The target is the sulfur carrier subunit of bacterial molybdopterin synthase, an enzyme of molybdenum cofactor biosynthesis. The site is mostly loops, with a short stretch of helix, and is met by an 87-residue minibinder.

Target sequence: MAEIWIPPKLQQLTGGNQQVQVEGTTVRRLINHLEAQFPGIKEYLIDEVEDDLIPGIAVIIDGEVSQLGMLEKVSENAEVHFLPAIGGGCLGQL

Starting binder: PPLARELLAFFEAARDRPEAFTSEQKIAALREARENLVEDPTDRERADHTGRRVEALARGDDPGLLSRAIRKAILLMIHILRRLLAQ

Folding the sequences together gives this model.
């Protein structure tokens, strides 16, 4: 399982838990399983139209900023952080 | 593996010079790489998901969304092929 660190503003959706253990081999699968446990959290993480993370959200895996976002592979026992931006931003370019 | 090298070179060129290639050329190359070079089950799932999305968007009428989806698929494939060729 991966250890997902929940941003403070989303911890009310995880029952106050700042860490959650979730199965998944990709960031996409982790978010889908997280949504299954805590309904409503996915809409704060995913832009359904773009099929990608909401602009301004970064995913950090074992201390490295993901270049592939939702497509990124996740190893067993990975430490995963979501860092949501407050307020809007433009979609990033590579 | 000469196919992997040729497709990697194509994807890197398409990433760097997106106007040099049509969406049809990019989609055909993505399909060829997925069908012939992607063996790892997790990589296969990632490529299948992005491939189905690109194919669906190609049938639609939002060229900007299609272009962004193709770009994401190309970046994934570059990552997969580089790892394959490093073995």
């Amino acid at each position: 399982m991966a250890e997902i660190w929940i941003p403070p503003k989303l911890q009310q959706l995880t029952g106050g838990n700042q860490q959650v253990q979730v199965e998944g081999t990709t960031v996409r699968r982790l978010i889908n399983h997280l949504e299954a446990q805590f309904p409503g959290i996915k809409e704060y993480l995913i832009d359904e139209v773009e099929d990608d993370l909401i602009p301004g959200i970064a995913v950090i895996i074992d201390g490295e900023v993901s270049q592939l976002g939702m497509l990124e592979k996740v190893s067993e026992n990975a430490e995963v952080h979501f860092l949501p931006a407050i307020g809007g931003g433009c979609l990033g370019q590579l | 593996p000469p196919l992997a090298r040729e497709l990697l070179a194509f994807f890197e060129a398409a990433r760097d010079r997106p106007e040099a290639f049509t969406s049809e050329q990019k989609i055909a190359a993505l399909r060829e790489a997925r069908e012939n070079l992607v063996e790892d089950p997790t990589d296969r799932e990632r490529a299948d998901h992005t491939g189905r999305r690109v194919e669906a968007l190609a049938r639609g009428d939002d060229p900007g969304l299609l272009s962004r989806a193709i770009r994401k698929a190309i970046l994934l494939m570059i990552h997969i092929l580089r790892r394959l060729l490093a073995q």

The target offers acidic residues (Glu50, Asp51, Asp52), basic residues (Arg28, Arg29, Lys73), polar Thr25 and Thr26, and hydrophobic Val49, Leu68 and Leu71. The binder faces them mainly with helices 3 and 4. All structures and binding outcomes here are computed, not measured. Each mutant is built from, and compared with, the best design so far, called the template.

## Mutant 1: H49K

Does H49K weaken binding?

Prediction: Yes, it does. In helix 3, the binder's His49 hydrogen bonds to the target's Arg28 and Asp51 and rests against Arg28. With lysine, no reliable binding pose emerges. Histidine can both donate and accept hydrogen bonds, which may suit these oppositely charged partners.

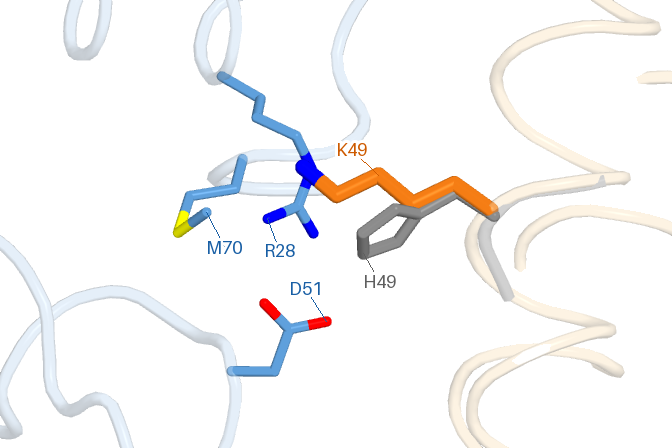
H49K laid onto the template's pose, with the old side chain gray, the new one orange, and target Arg28, Asp51 and Met70 blue. The close-ups each come from a single predicted structure, whose polar contacts are dashed; only those that persist from model to model count as bonds in the text.

## Mutant 2: E32Y

How should E32Y bind relative to the template?

Prediction: Binding is likely impaired. The binder's Glu32, in helix 2, makes no lasting contact with the target, yet the tyrosine mutant cannot be placed with confidence. The contacts do not explain this loss.

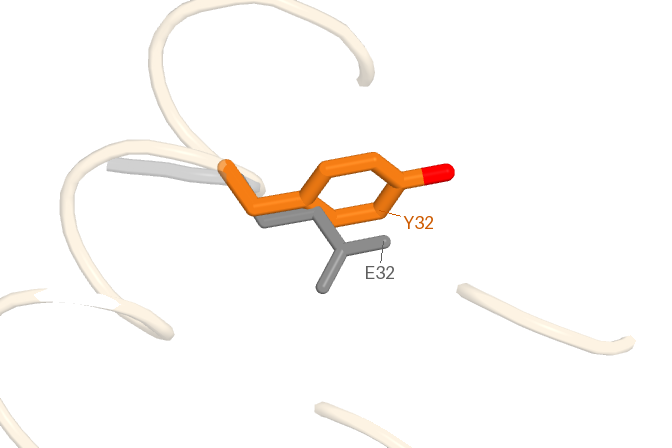
E32Y laid onto the template's pose, with no target residue near enough to draw.

## Mutant 3: E55D

What does E55D do to affinity for the target?

Prediction: It raises it. The edit shortens an acidic side chain in the binder's helix 3. Neither Glu55 nor Asp55 steadily touches the target, so the gain has no evident cause at the interface. This mutant becomes the template.

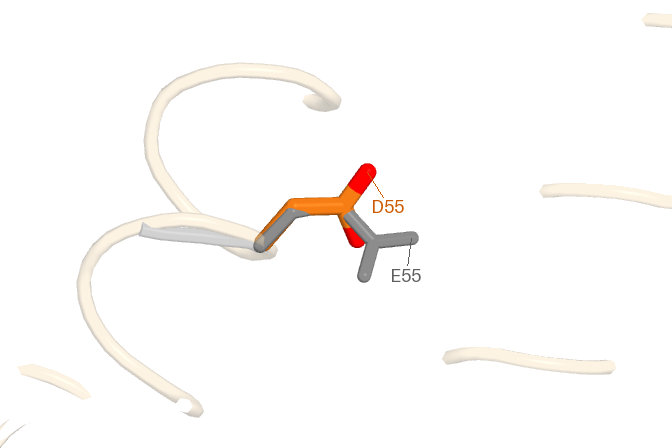
E55D, with no target residue near enough to draw.

## Mutant 4: T42Y

What happens to binding in the T42Y mutant?

Prediction: It likely goes down sharply. The binder's Thr42, early in helix 3, lies against the target's Lys73. Tyrosine leaves the pose uncertain, perhaps because its ring is too large for a spot that accommodates threonine.

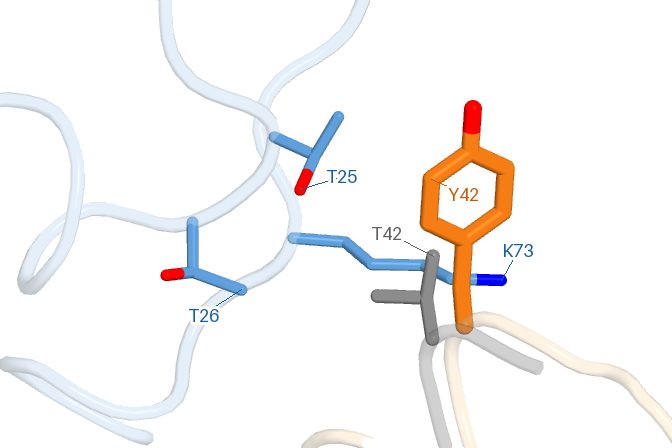
T42Y beside target Thr25, Thr26 and Lys73.

## Mutant 5: E45I/L65F/R68H

What happens to binding when the binder carries E45I/L65F/R68H?

Prediction: Binding probably deteriorates greatly. In the template, Glu45 of helix 3 forms a salt bridge with the target's Arg29. From helix 4, Leu65 rests on the target's Val49 and Glu50, while Arg68 pairs with Glu50. The mutant has no dependable pose. Losing complementary charges on both helices is a plausible cause, but no single edit can be blamed.

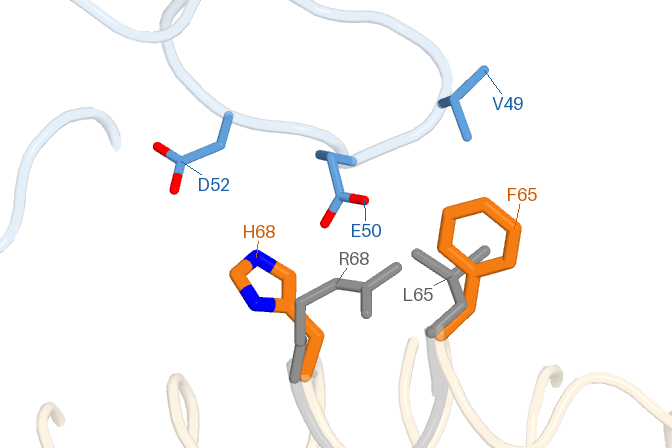
L65F/R68H laid onto the template's pose, near target Val49, Glu50 and Asp52.

## Mutant 6: H49R

Where does H49R stand relative to the template?

Prediction: Far behind it. Arginine replaces the binder histidine that links the target's Arg28 and Asp51, and no convincing complex results. Both lysine and arginine do poorly here, suggesting that a long, positive side chain is unwelcome beside Arg28, even with Asp51 nearby.

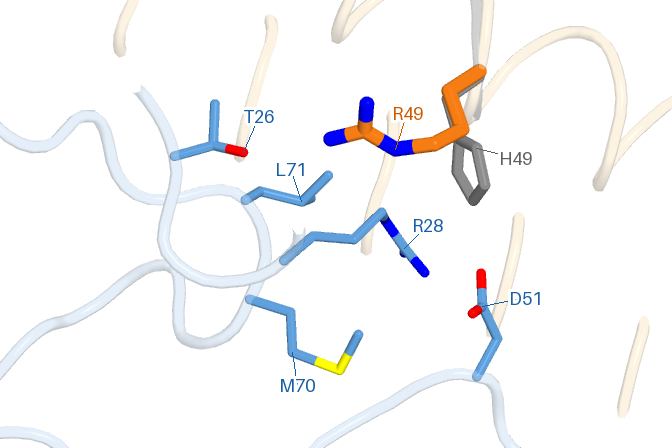
H49R laid onto the template's pose, near target Thr26, Arg28, Asp51, Met70 and Leu71.

## Mutant 7: R46S

Does R46S weaken binding?

Prediction: No, it strengthens it greatly. The binder's Arg46, in helix 3, lies against the target's Thr26 and Lys73 and hydrogen bonds to the backbone of Leu71, but it also puts a positive charge close to Lys73. Serine only grazes Thr26 and Leu71, while the binder's Thr42 gains packing and a hydrogen bond with the target's Thr25.

Removing bulk and repulsion may let the helix settle better, so a residue with many contacts can still be a liability. R46S joins E55D in the template.

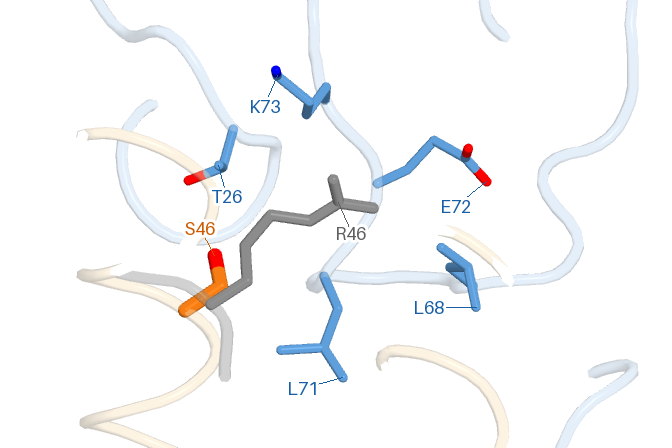
R46S beside target Thr26, Leu68, Leu71, Glu72 and Lys73.

## Mutant 8: E45T

What outcome should we expect from E45T?

Prediction: Binding is likely much impaired relative to the template. The binder's Glu45 leans on the target's Arg29 and forms a salt bridge with it. Short, neutral threonine cannot supply that pairing, which may be why the mutant finds no clear pose.

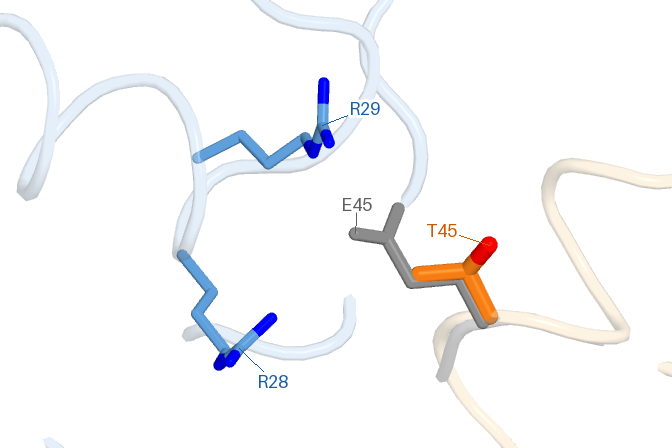
E45T laid onto the template's pose, near target Arg28 and Arg29.

## Mutant 9: E32R/E35D/R71P

What does E32R/E35D/R71P do to affinity?

Prediction: It raises it. Binder positions 32 and 35 lie in helix 2 and position 71 in helix 4, and none holds a steady target contact before or after. Elsewhere, the binder's Arg53 gains a hydrogen bond to the backbone of the target's Glu50, and its Leu75 meets the target's Leu68.

Proline can bend a helix and might adjust helix 4, but the effects of these edits cannot be separated. All three enter the template.

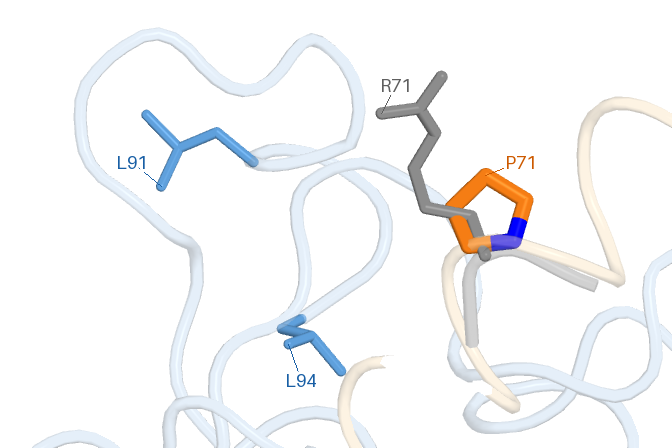
R71P with target Leu91 and Leu94.

## Mutant 10: K72E

What happens to binding in the K72E mutant?

Prediction: It likely falls steeply. From helix 4, the binder's Lys72 hydrogen bonds to the backbone of the target's Glu50 and lies along Asp52, forming a salt bridge. With glutamate, the pose is unresolved. The acidic loop presumably repels the reversed charge, and the hydrogen bond donor is gone too.

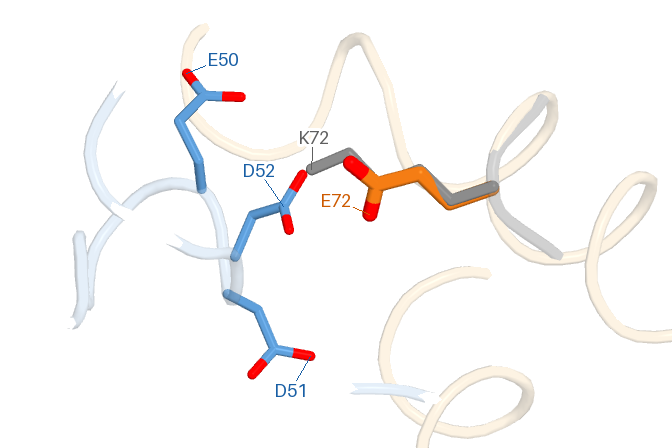
K72E laid onto the template's pose, near target Glu50, Asp51 and Asp52.

## Mutant 11: S46D

What happens to binding when the binder carries S46D?

Prediction: Binding probably deteriorates severely. The binder's Ser46 only brushes the target's Thr26, whereas Asp46 forms a salt bridge with Arg29. The binder's Lys72 also gains one with the target's Glu50, but its Thr42 loses the hydrogen bond to the target's Thr25. That loss, or the cost of stripping water from a carboxylate, may outweigh the new charge pairs.

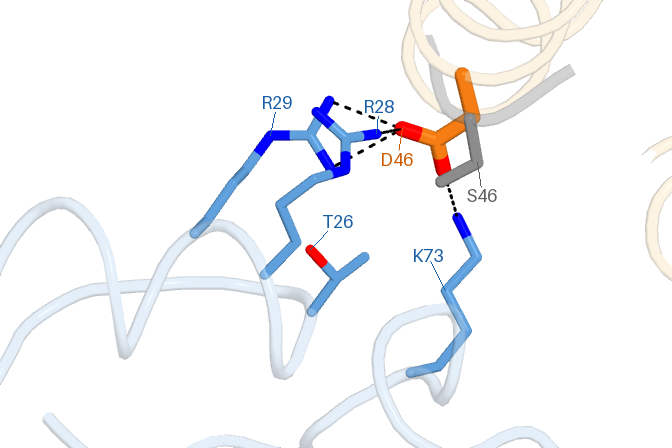
S46D beside target Thr26, Arg28, Arg29 and Lys73.

## Mutant 12: E45W

Where would you place E45W relative to the template?

Prediction: Far behind it. The salt bridge from the binder's Glu45 to the target's Arg29 disappears, and the binder adopts a different pose. Trp45 now hydrogen bonds to the backbone of the target's Ile6 and sits against Pro8 and Gln18. Together with E45T, this suggests that the charge pair helps hold the binder at its site.

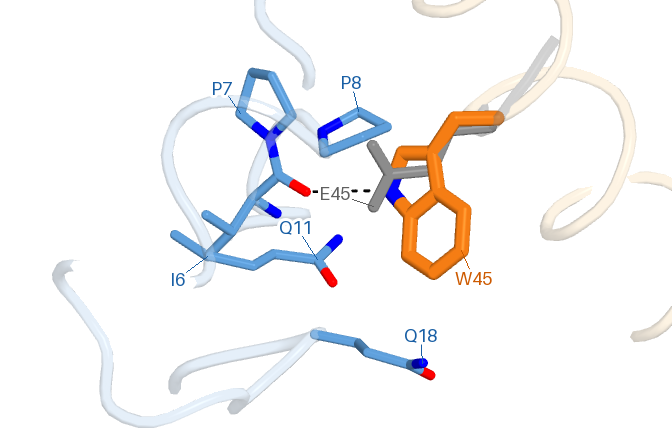
E45W with the template laid onto the new pose, near target Ile6, Pro7, Pro8, Gln11 and Gln18.

## Mutant 13: S46H

Does S46H weaken binding?

Prediction: Yes, by a wide margin. The binder's Ser46 scarcely reaches the target's Thr26, yet histidine in its place yields no trustworthy pose. Serine outperforms arginine, aspartate and histidine, so this position seems to need a side chain that is both small and neutral.

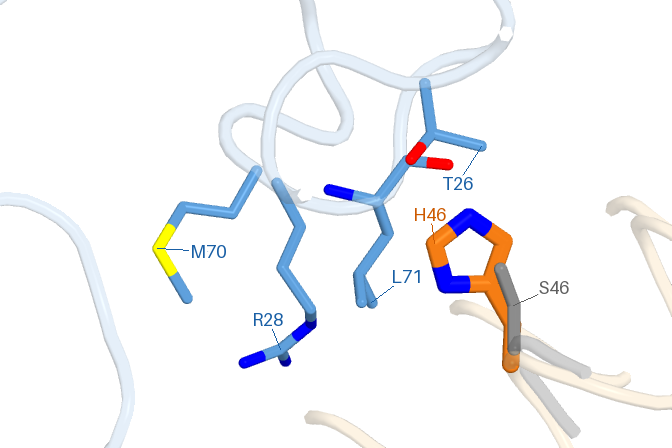
S46H beside target Thr26, Arg28, Met70 and Leu71.

## Mutant 14: T42L

How should T42L compare with the template?

Prediction: Binding is likely far weaker. Like the binder's Thr42, leucine fits against the target's Thr25 and Lys73, but it cannot hydrogen bond to Thr25. The binder's Asp43 also loses its packing against Lys73. Since tyrosine fares badly too, despite its hydroxyl, threonine's compact shape probably matters along with its polarity.

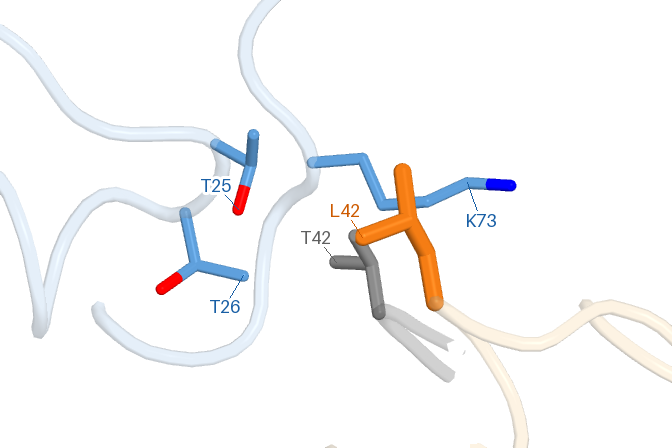
T42L beside target Thr25, Thr26 and Lys73.

## Mutant 15: D40E/R53K/L76F

What does D40E/R53K/L76F do to affinity?

Prediction: It lowers it drastically. The binder's loop residue Asp40 pairs with the target's Lys73. Its Arg53, in helix 3, hydrogen bonds to the target backbone at Val49 and Glu50 and rests on Asp51. Its Leu76, in helix 4, touches the target's Leu71. The mutant cannot be reliably positioned. Each edit preserves charge or hydrophobic character, so shape and reach appear important, though we cannot tell at which position.

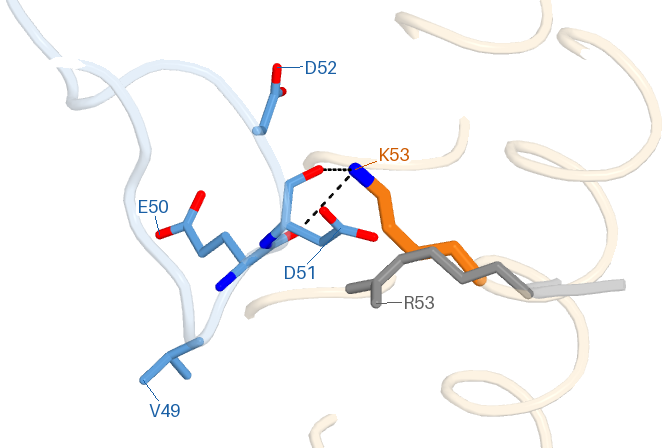
R53K beside target Val49, Glu50, Asp51 and Asp52.

## Mutant 16: L65R/S67A/L84K

What happens to binding in the L65R/S67A/L84K mutant?

Prediction: It likely stays put. All three edits lie in the binder's helix 4. Position 65 trades packing against the target's Val49 and Glu50 for a salt bridge with Glu50, while positions 67 and 84 have no persistent contact either way. The binder's His49 and Arg53 gain packing against the target's Asp51 and Glu50, respectively. Gains and losses may cancel, and the template is kept.

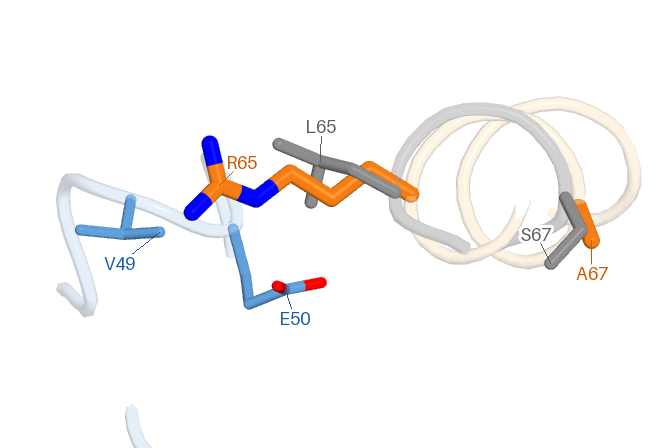
L65R/S67A near target Val49 and Glu50.

## What this target wants

The best design carries E32R/E35D/R46S/E55D/R71P. It has a confidently modelled interface and is predicted to bind far better than the starting binder.

Final binder: PPLARELLAFFEAARDRPEAFTSEQKIAALRRARDNLVEDPTDRESADHTGRRVDALARGDDPGLLSRAIPKAILLMIHILRRLLAQ

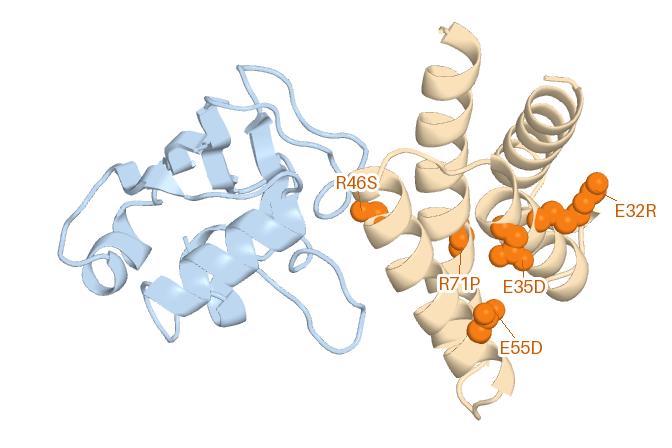
The final complex, with the target pale blue, the binder pale orange, and side chains that differ from the start as orange spheres.

On the binder's helix 3, the predictions favor a compact hydrogen bonding threonine at 42 for the target's Thr25, glutamate at 45 for Arg29, small neutral serine at 46 near Thr26, and histidine at 49 between Arg28 and Asp51. On helix 4, they favor positive Lys72 facing the target's acidic loop. Single edits support each of these choices.

Other contacts are modelled but not tested individually. The binder's Asp40 and Asp43 pair with the target's Lys73, its Arg53 and Arg68 engage the acidic loop, and its Thr50, Leu75, Leu76 and His79 cover the target's Leu68 and Leu71. Binder position 65 appears to accept leucine or arginine, at least alongside the accompanying edits.

In the binder, the predictions argue against large side chains at 42, loss of the acid at 45, bulk or charge at 46, lysine or arginine at 49, and a negative charge at 72. They favor preserving the established charge pairs and leaving room at position 46, even when a larger residue would make more contacts.